Q: What is the target, and how does the starting design sit on it?

A: The target is a thiol-disulfide isomerase/thioredoxin from Gammaproteobacteria. The design, a 63-residue minibinder, has no reliable placement on it. All structures and binding effects here are a prediction model's presumably reasonable guesses, not measurements.

Q: Here is the target: MRRQSLTRWLFWPGLLLIALSASAQSPELPAGIIKHDPYPAPPLALRDLDGEPYALKNQRGAPVFVHFWASWCGPCREEMPAIQRMWDTLEEEGLKIALVNTAEDEDTVFSFLAAHAPTIRPLMDRDGQVTEGWEPRGLPATYLVDAQGQVQYQAIGGRPWDEPAYLDFLRSLIKAP

And the starting binder: DDDDIEVEFDVEDDNKNYFIFKGPKDDDDSEEFEKKRKKNLRKIIFKYKELYEEQEAKKKRRQ

Co-folded model of the target and the binder:
Amino acid sequence: MRRQSLTRWLFWPGLLLIALSASAQSPELPAGIIKHDPYPAPPLALRDLDGEPYALKNQRGAPVFVHFWASWCGPCREEMPAIQRMWDTLEEEGLKIALVNTAEDEDTVFSFLAAHAPTIRPLMDRDGQVTEGWEPRGLPATYLVDAQGQVQYQAIGGRPWDEPAYLDFLRSLIKAP
Amino acid sequence: DDDDIEVEFDVEDDNKNYFIFKGPKDDDDSEEFEKKRKKNLRKIIFKYKELYEEQEAKKKRRQ
Repeated sequence: MRRQSLTRWLFWPGLLLIALSASAQSPELPAGIIKHDPYPAPPLALRDLDGEPYALKNQRGAPVFVHFWASWCGPCREEMPAIQRMWDTLEEEGLKIALVNTAEDEDTVFSFLAAHAPTIRPLMDRDGQVTEGWEPRGLPATYLVDAQGQVQYQAIGGRPWDEPAYLDFLRSLIKAP
Repeated sequence: DDDDIEVEFDVEDDNKNYFIFKGPKDDDDSEEFEKKRKKNLRKIIFKYKELYEEQEAKKKRRQ
């Protein structure tokens, strides 16, 4: 008989109330994601490796994953494949990306990304002025910018961006009104 | 230039996977430290890049 009742589990006191309490809060943020009081994203206007212009102010209507990195930064190198896999999943769902290389030349950036994130077009901050204007405490640094151009969340350091908790978090930004 | 900023790696914190741009004073006084870090961030970045390029050049000379 497959009619084993779920009702016996409902009489266990306390544990079911803990589950309700967890569901009454906003979704738990993945490890390392920091919520901010929203603030206007600093200026970001750069060219990609092919010289095509990009400006963050032109990306309204969708969340933007803004990511600062350099190839000499070990943690930046280690996480890049996860960023590629996250991008493979979420680009078609409406996430935008601004993958900002901090103060390196085109050959260095091309060689690194060909191996680790071959489908993401990097933005070139050759003189470091855009990176400086965002004032990161270190690298890698991620800022999650909402559809209205406000920074809502930050991550400092490498994250497993392709794991389900991180993908679901990023999807929640895509679905936000 | 007299505004040298020491940059340290925190190798004891295996759970933090990032470079942090530290100044010479890493106390809880964030106002003065943050102002100095922000003023010098590009210098810090280019210093890291230069050190990395020197290490790579030394590896090639050993080959």

What does the binder substitution P24E do?

A: P24 is a loop residue with no assignable contacts. Predicted affinity is essentially unchanged, and the mutant also lacks a clear pose. The starting design remains the incumbent, the best so far, on which each mutant is built.

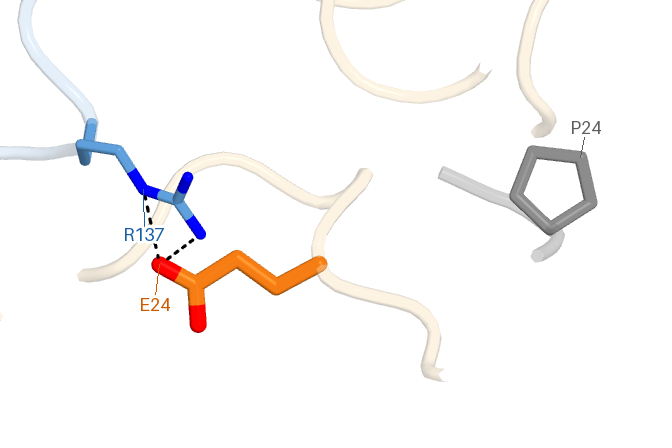
P24E is shown with target R137, the old side chain gray, the new one orange and the target's residues blue. These views use one predicted model apiece and draw its polar contacts as dashes; a bond that most other predictions lack is treated as absent in the text.

Q: And Y18L?

A: Y18 is another loop residue without defined partners. The substitution is predicted to stabilize the complex and is carried forward. A pose emerges, with L18 against target G138, L139, I156 and G157. Leucine may fit this largely nonpolar patch better than the bulkier tyrosine.

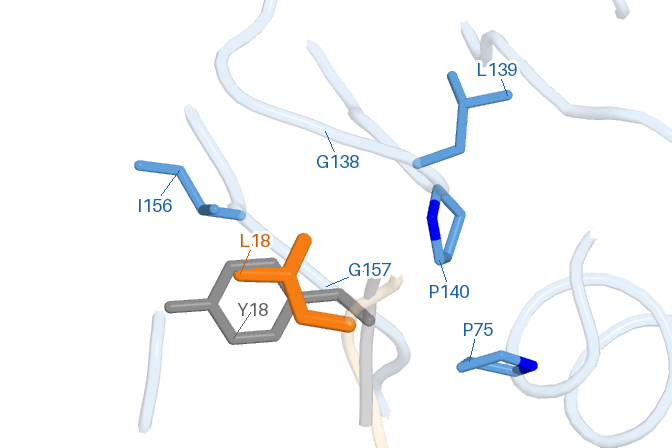
Y18L is shown with target G138, L139, I156 and G157.

Q: What about N17L/P24E?

A: Binder loop residue N17 rests on target G158 and hydrogen-bonds to its backbone, while P24 has no lasting contact. Predicted affinity falls, and the pose becomes uncertain. Disturbing the G158 bonds could be responsible, though the pair cannot establish that.

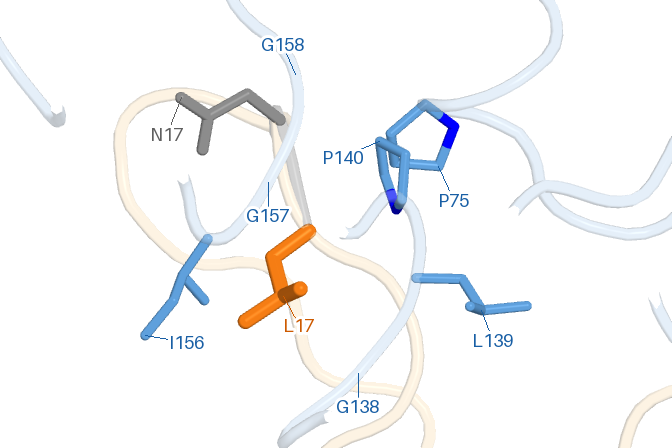
N17L is shown with target I156, G157 and G158.

Q: How does F19V/F21P/R42I fare?

A: In the binder's loop, F19 and F21 both touch target W72 and form backbone hydrogen bonds with L139 and R137, respectively. On its helix, R42 bonds to target D127 and E132. Predicted affinity falls sharply, leaving no dependable pose. Two aromatic rings go, and proline cannot donate a backbone hydrogen bond, but no single substitution can be blamed.

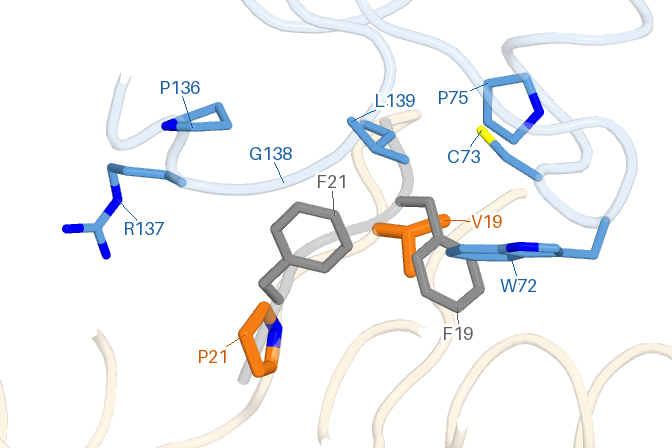
F19V/F21P is shown with target W72, C73, R137 and L139.

Q: What does N17L do alone?

A: It replaces the asparagine bonded to target G158, and is predicted to destabilize the complex greatly. The binder loses its defined placement, suggesting that in this pose the spot beside G158 suits asparagine better than leucine.

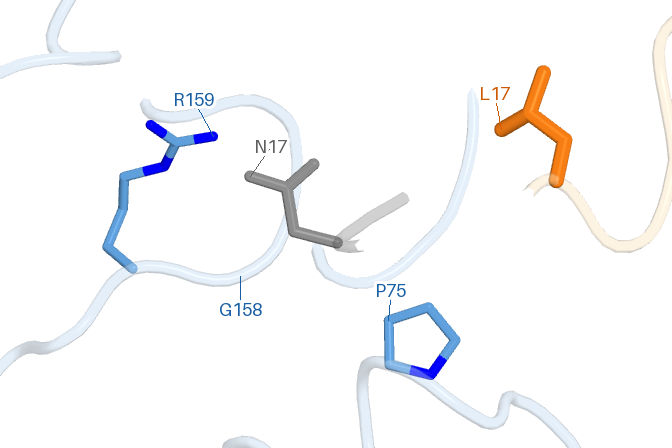
N17L is shown with target P75, G158 and R159.

Q: And S30D?

A: S30 lies in the binder's helix without a regular target partner. Predicted affinity holds level. The aspartate finds no partner either, which probably explains why.

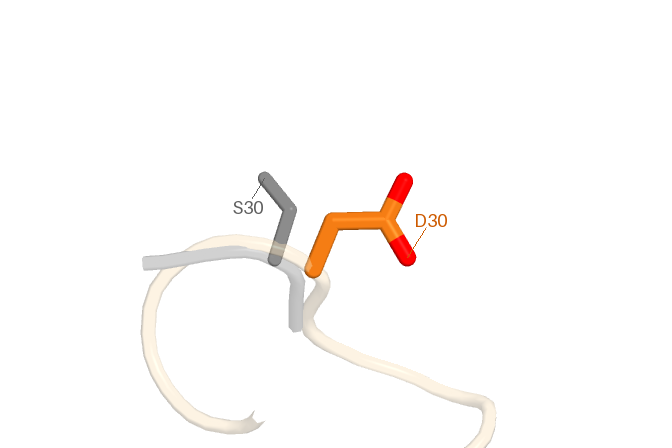
S30D is shown with no target residue close enough to draw.

Q: What about K58R?

A: K58, near the helix's end, makes no sustained target contact. Predicted stability is about the same. Arginine keeps the charge and likewise stays out of the interface.

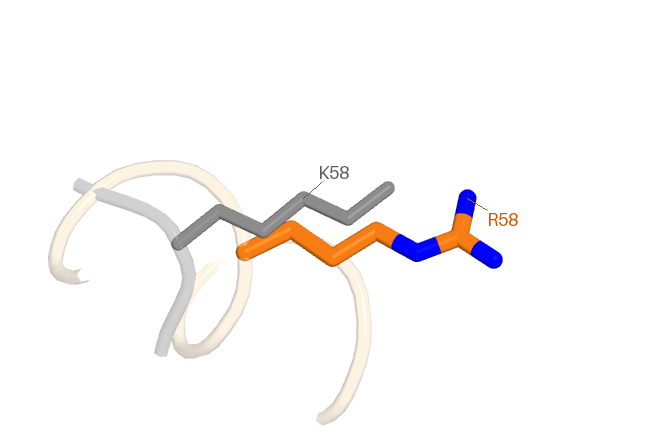
K58R is shown without nearby target residues.

Q: What happens with F21V/L41H?

A: Binder F21 lies against target W72 and R137 through L139, and helix residue L41 against target E132 and E135. The pair is predicted to destabilize the complex severely, and no clear pose survives. A smaller side chain at 21 and a more polar one at 41 could each cost packing.

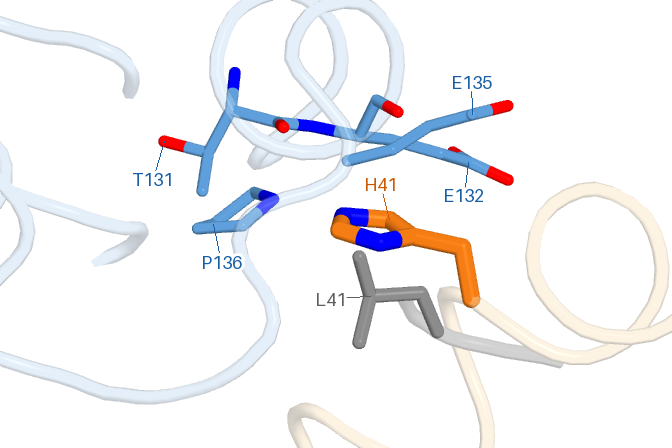
L41H is shown with target T131, E132, E135 and P136.

Q: And K49M?

A: K49 reaches from the helix to target W72, A103 and E104. Predicted affinity falls, and the placement turns unreliable. Methionine keeps a long side chain but lacks the charged tip, which may matter near acidic E104.

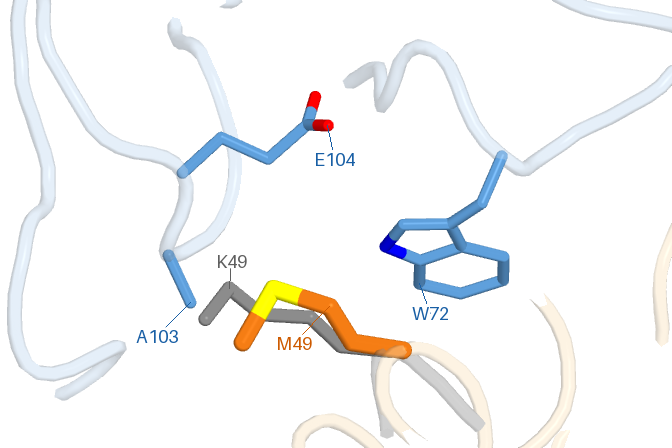
K49M is shown with target W72, A103 and E104.

Q: What comes of F9Y/K16M/N17L?

A: Among these loop residues, F9 has no persistent contact, K16 grazes target P75, and N17 bonds to target G158. Predicted affinity rises greatly, and all three join Y18L in the incumbent.

The pose shifts. Y9 stays unengaged, but M16 takes over target G138, I156 and G157 from binder L18. L17 now meets target W72 and C73 and pairs with the L139 backbone, as binder F19 does in the earlier pose. F19 in turn gains target P136 and a backbone bond to R137. The loop appears to slide by two residues, giving L17 a nonpolar site. That could explain why a substitution unfavorable alone is accommodated here, though the credit belongs to the combination.

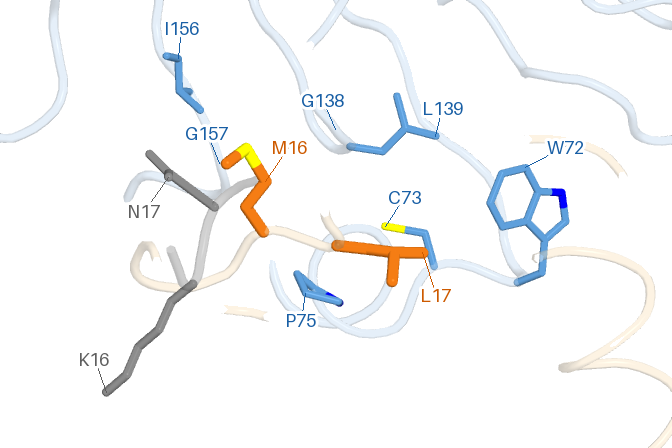
K16M/N17L is shown with target W72, C73, L139 and I156.

Q: What does L51M do?

A: Helix residue L51 has no consistent target partner. Predicted affinity hardly moves, so the incumbent stays. M51 is also unengaged, and a new hydrogen bond from binder D14's backbone to target R159 brings no evident benefit.

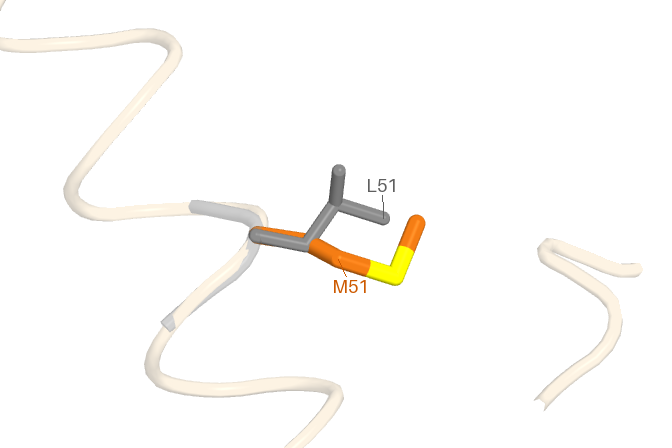
L51M is shown with no target residue in drawing range.

Q: And R37M/I45T?

A: On the helix, R37 bonds to the backbone of target P136, close to the similarly charged R137, and I45 nestles against target W72, T102 and T131. Predicted affinity falls steeply, with no trustworthy pose. Losing the hydrogen bond or isoleucine's nonpolar bulk may outweigh any relief from charge repulsion.

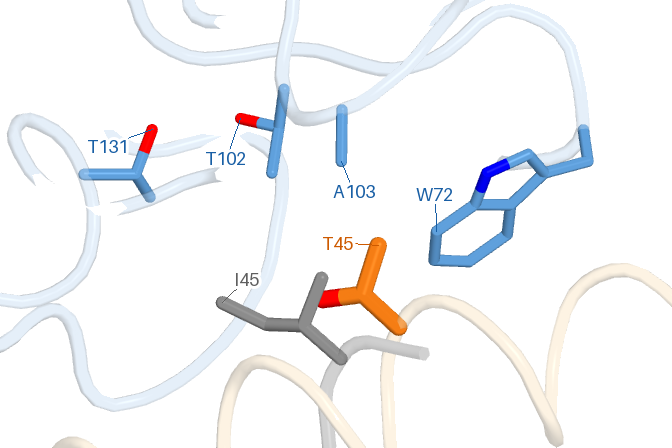
I45T is shown with target W72, T102, A103 and T131.

Q: How about F19D?

A: F19 now touches target W72 and P136 through L139, and pairs with the R137 backbone. The substitution is predicted to destabilize the complex strongly, and the pose is no longer defined. Aspartate might seem a match for R137, but this site apparently needs the ring's broad nonpolar surface.

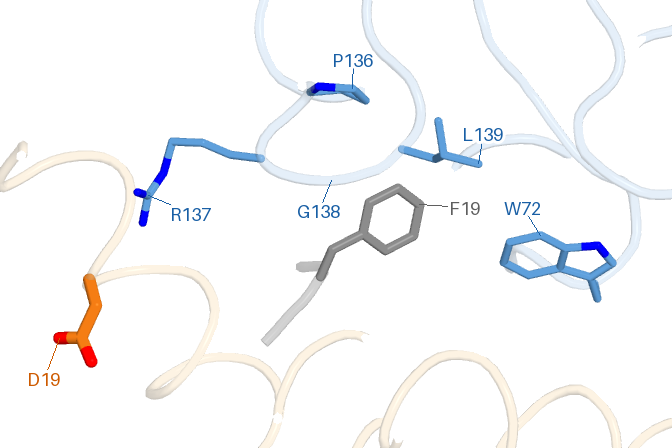
F19D is shown with target W72 and P136 through L139.

Q: And M16V?

A: M16 covers target G138, I156 and G157. Predicted affinity is much the same, and methionine stays. Valine keeps both glycine contacts but misses I156, suggesting that this reach is dispensable.

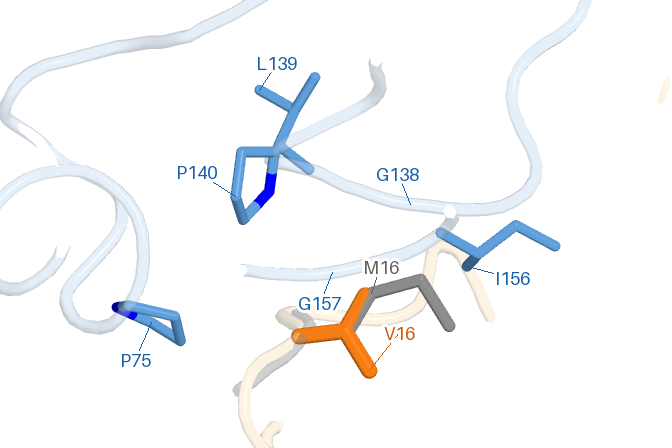
M16V is shown with target G138, I156 and G157.

Q: What does P24E do on this incumbent?

A: P24 still has no lasting target contact. This time predicted affinity rises, and the substitution is kept. E24 gains no partner, while binder F19 loses target W72 and binder R37 loses its bond to target P136. The contacts do not explain the gain.

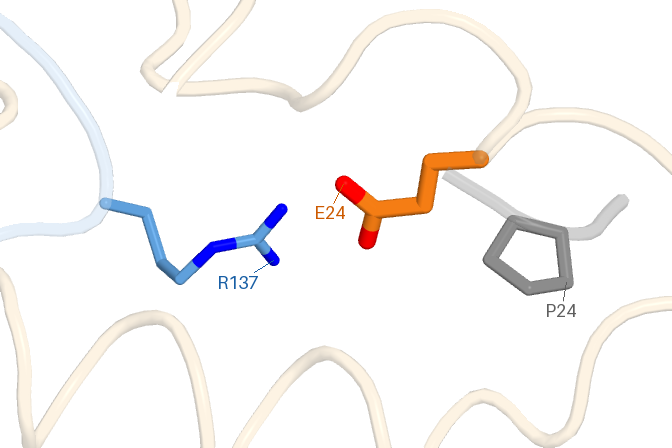
P24E is shown with target R137.

Q: What about N15Y/K49L?

A: Loop residue N15 rests on target G158, backbone bonded to backbone. Binder K49 touches target W72 and A103 and bonds to the A103 backbone. Predicted affinity falls a long way. Y15 preserves the G158 contacts and binder F19 regains W72, but L49 retains only W72. Losing lysine's amine is a plausible cause, consistent with K49M, although the tyrosine may contribute.

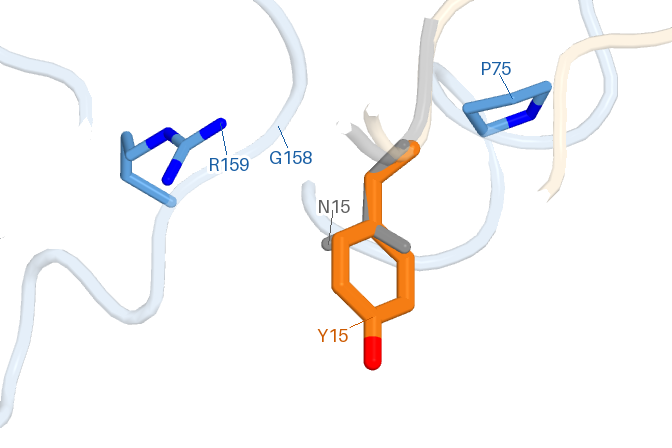
N15Y is shown with target P75, G158 and R159.

Q: And Q55A?

A: Q55 sits on the helix without a stable target contact. The substitution is predicted to be roughly neutral, presumably because alanine also stays off the interface.

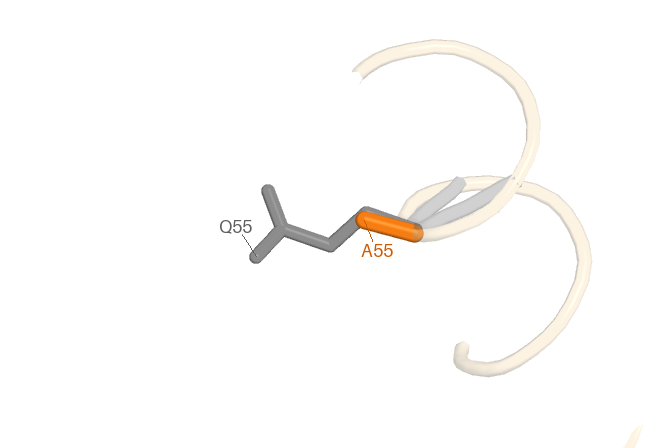
Q55A is shown without neighboring target residues.

Q: How does E12N/E34K fare?

A: Loop residue E12 brushes target P75, and helix residue E34 forms a salt bridge with target R137. The pair is predicted to stabilize the complex and enters the incumbent. Neither new residue holds a target contact. Instead, binder V11 settles on target P75, and binder D14 gains a backbone bond to target G158 and a salt bridge with R159, while binder N15 loses its packing on G158. These indirect gains may outweigh the lost bridge, but neither substitution is isolated.

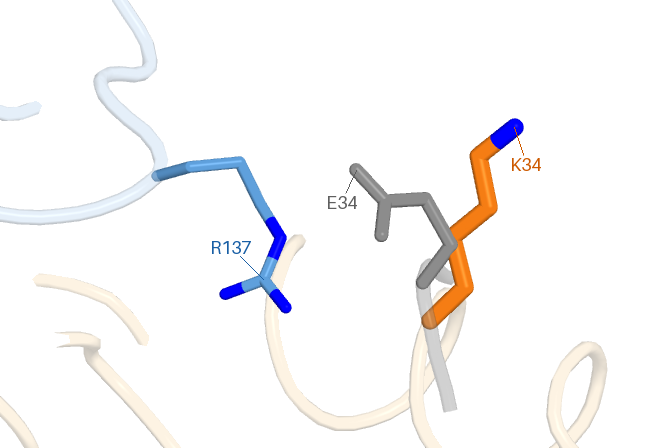
E34K is shown with target R137.

Q: Which design comes out best overall?

A: The one carrying F9Y/E12N/K16M/N17L/Y18L/P24E/E34K. Its predicted affinity is far above the start's, and its interface is modelled with confidence.

Its sequence is: DDDDIEVEYDVNDDNMLLFIFKGEKDDDDSEEFKKKRKKNLRKIIFKYKELYEEQEAKKKRRQ

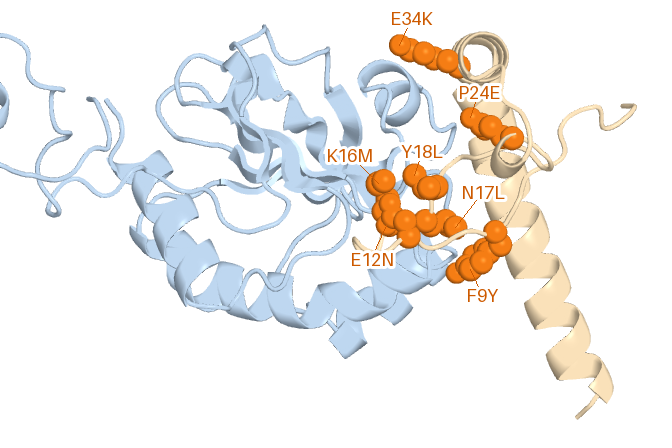
The whole final complex is shown with the target pale blue, the binder pale orange and the side chains that differ from the start as orange spheres.

Q: What does this target want from a binder?

A: The predictions favor a loop that pairs with the target's backbone: binder D14 and N15 with G158, L17 with L139, and F19 with R137. They favor nonpolar side chains along it, with methionine or valine at 16, leucine at 17 beside target W72 and C73, and phenylalanine at 19. Acidic D14 complements target R159.

On the helix, the favored design sets I45, Y48, K49 and Y52 around target W72, with L41 and R42 by target E132 and F46 on target A103 and D127. Of these, only lysine at 49 is supported by a single substitution.

The predictions argue against aspartate at 19, nonpolar replacements at 49, and combinations that make 41 or 45 polar. Substitutions outside the interface mostly change little, but N17L and P24E show that a predicted effect can depend on the rest of the binder.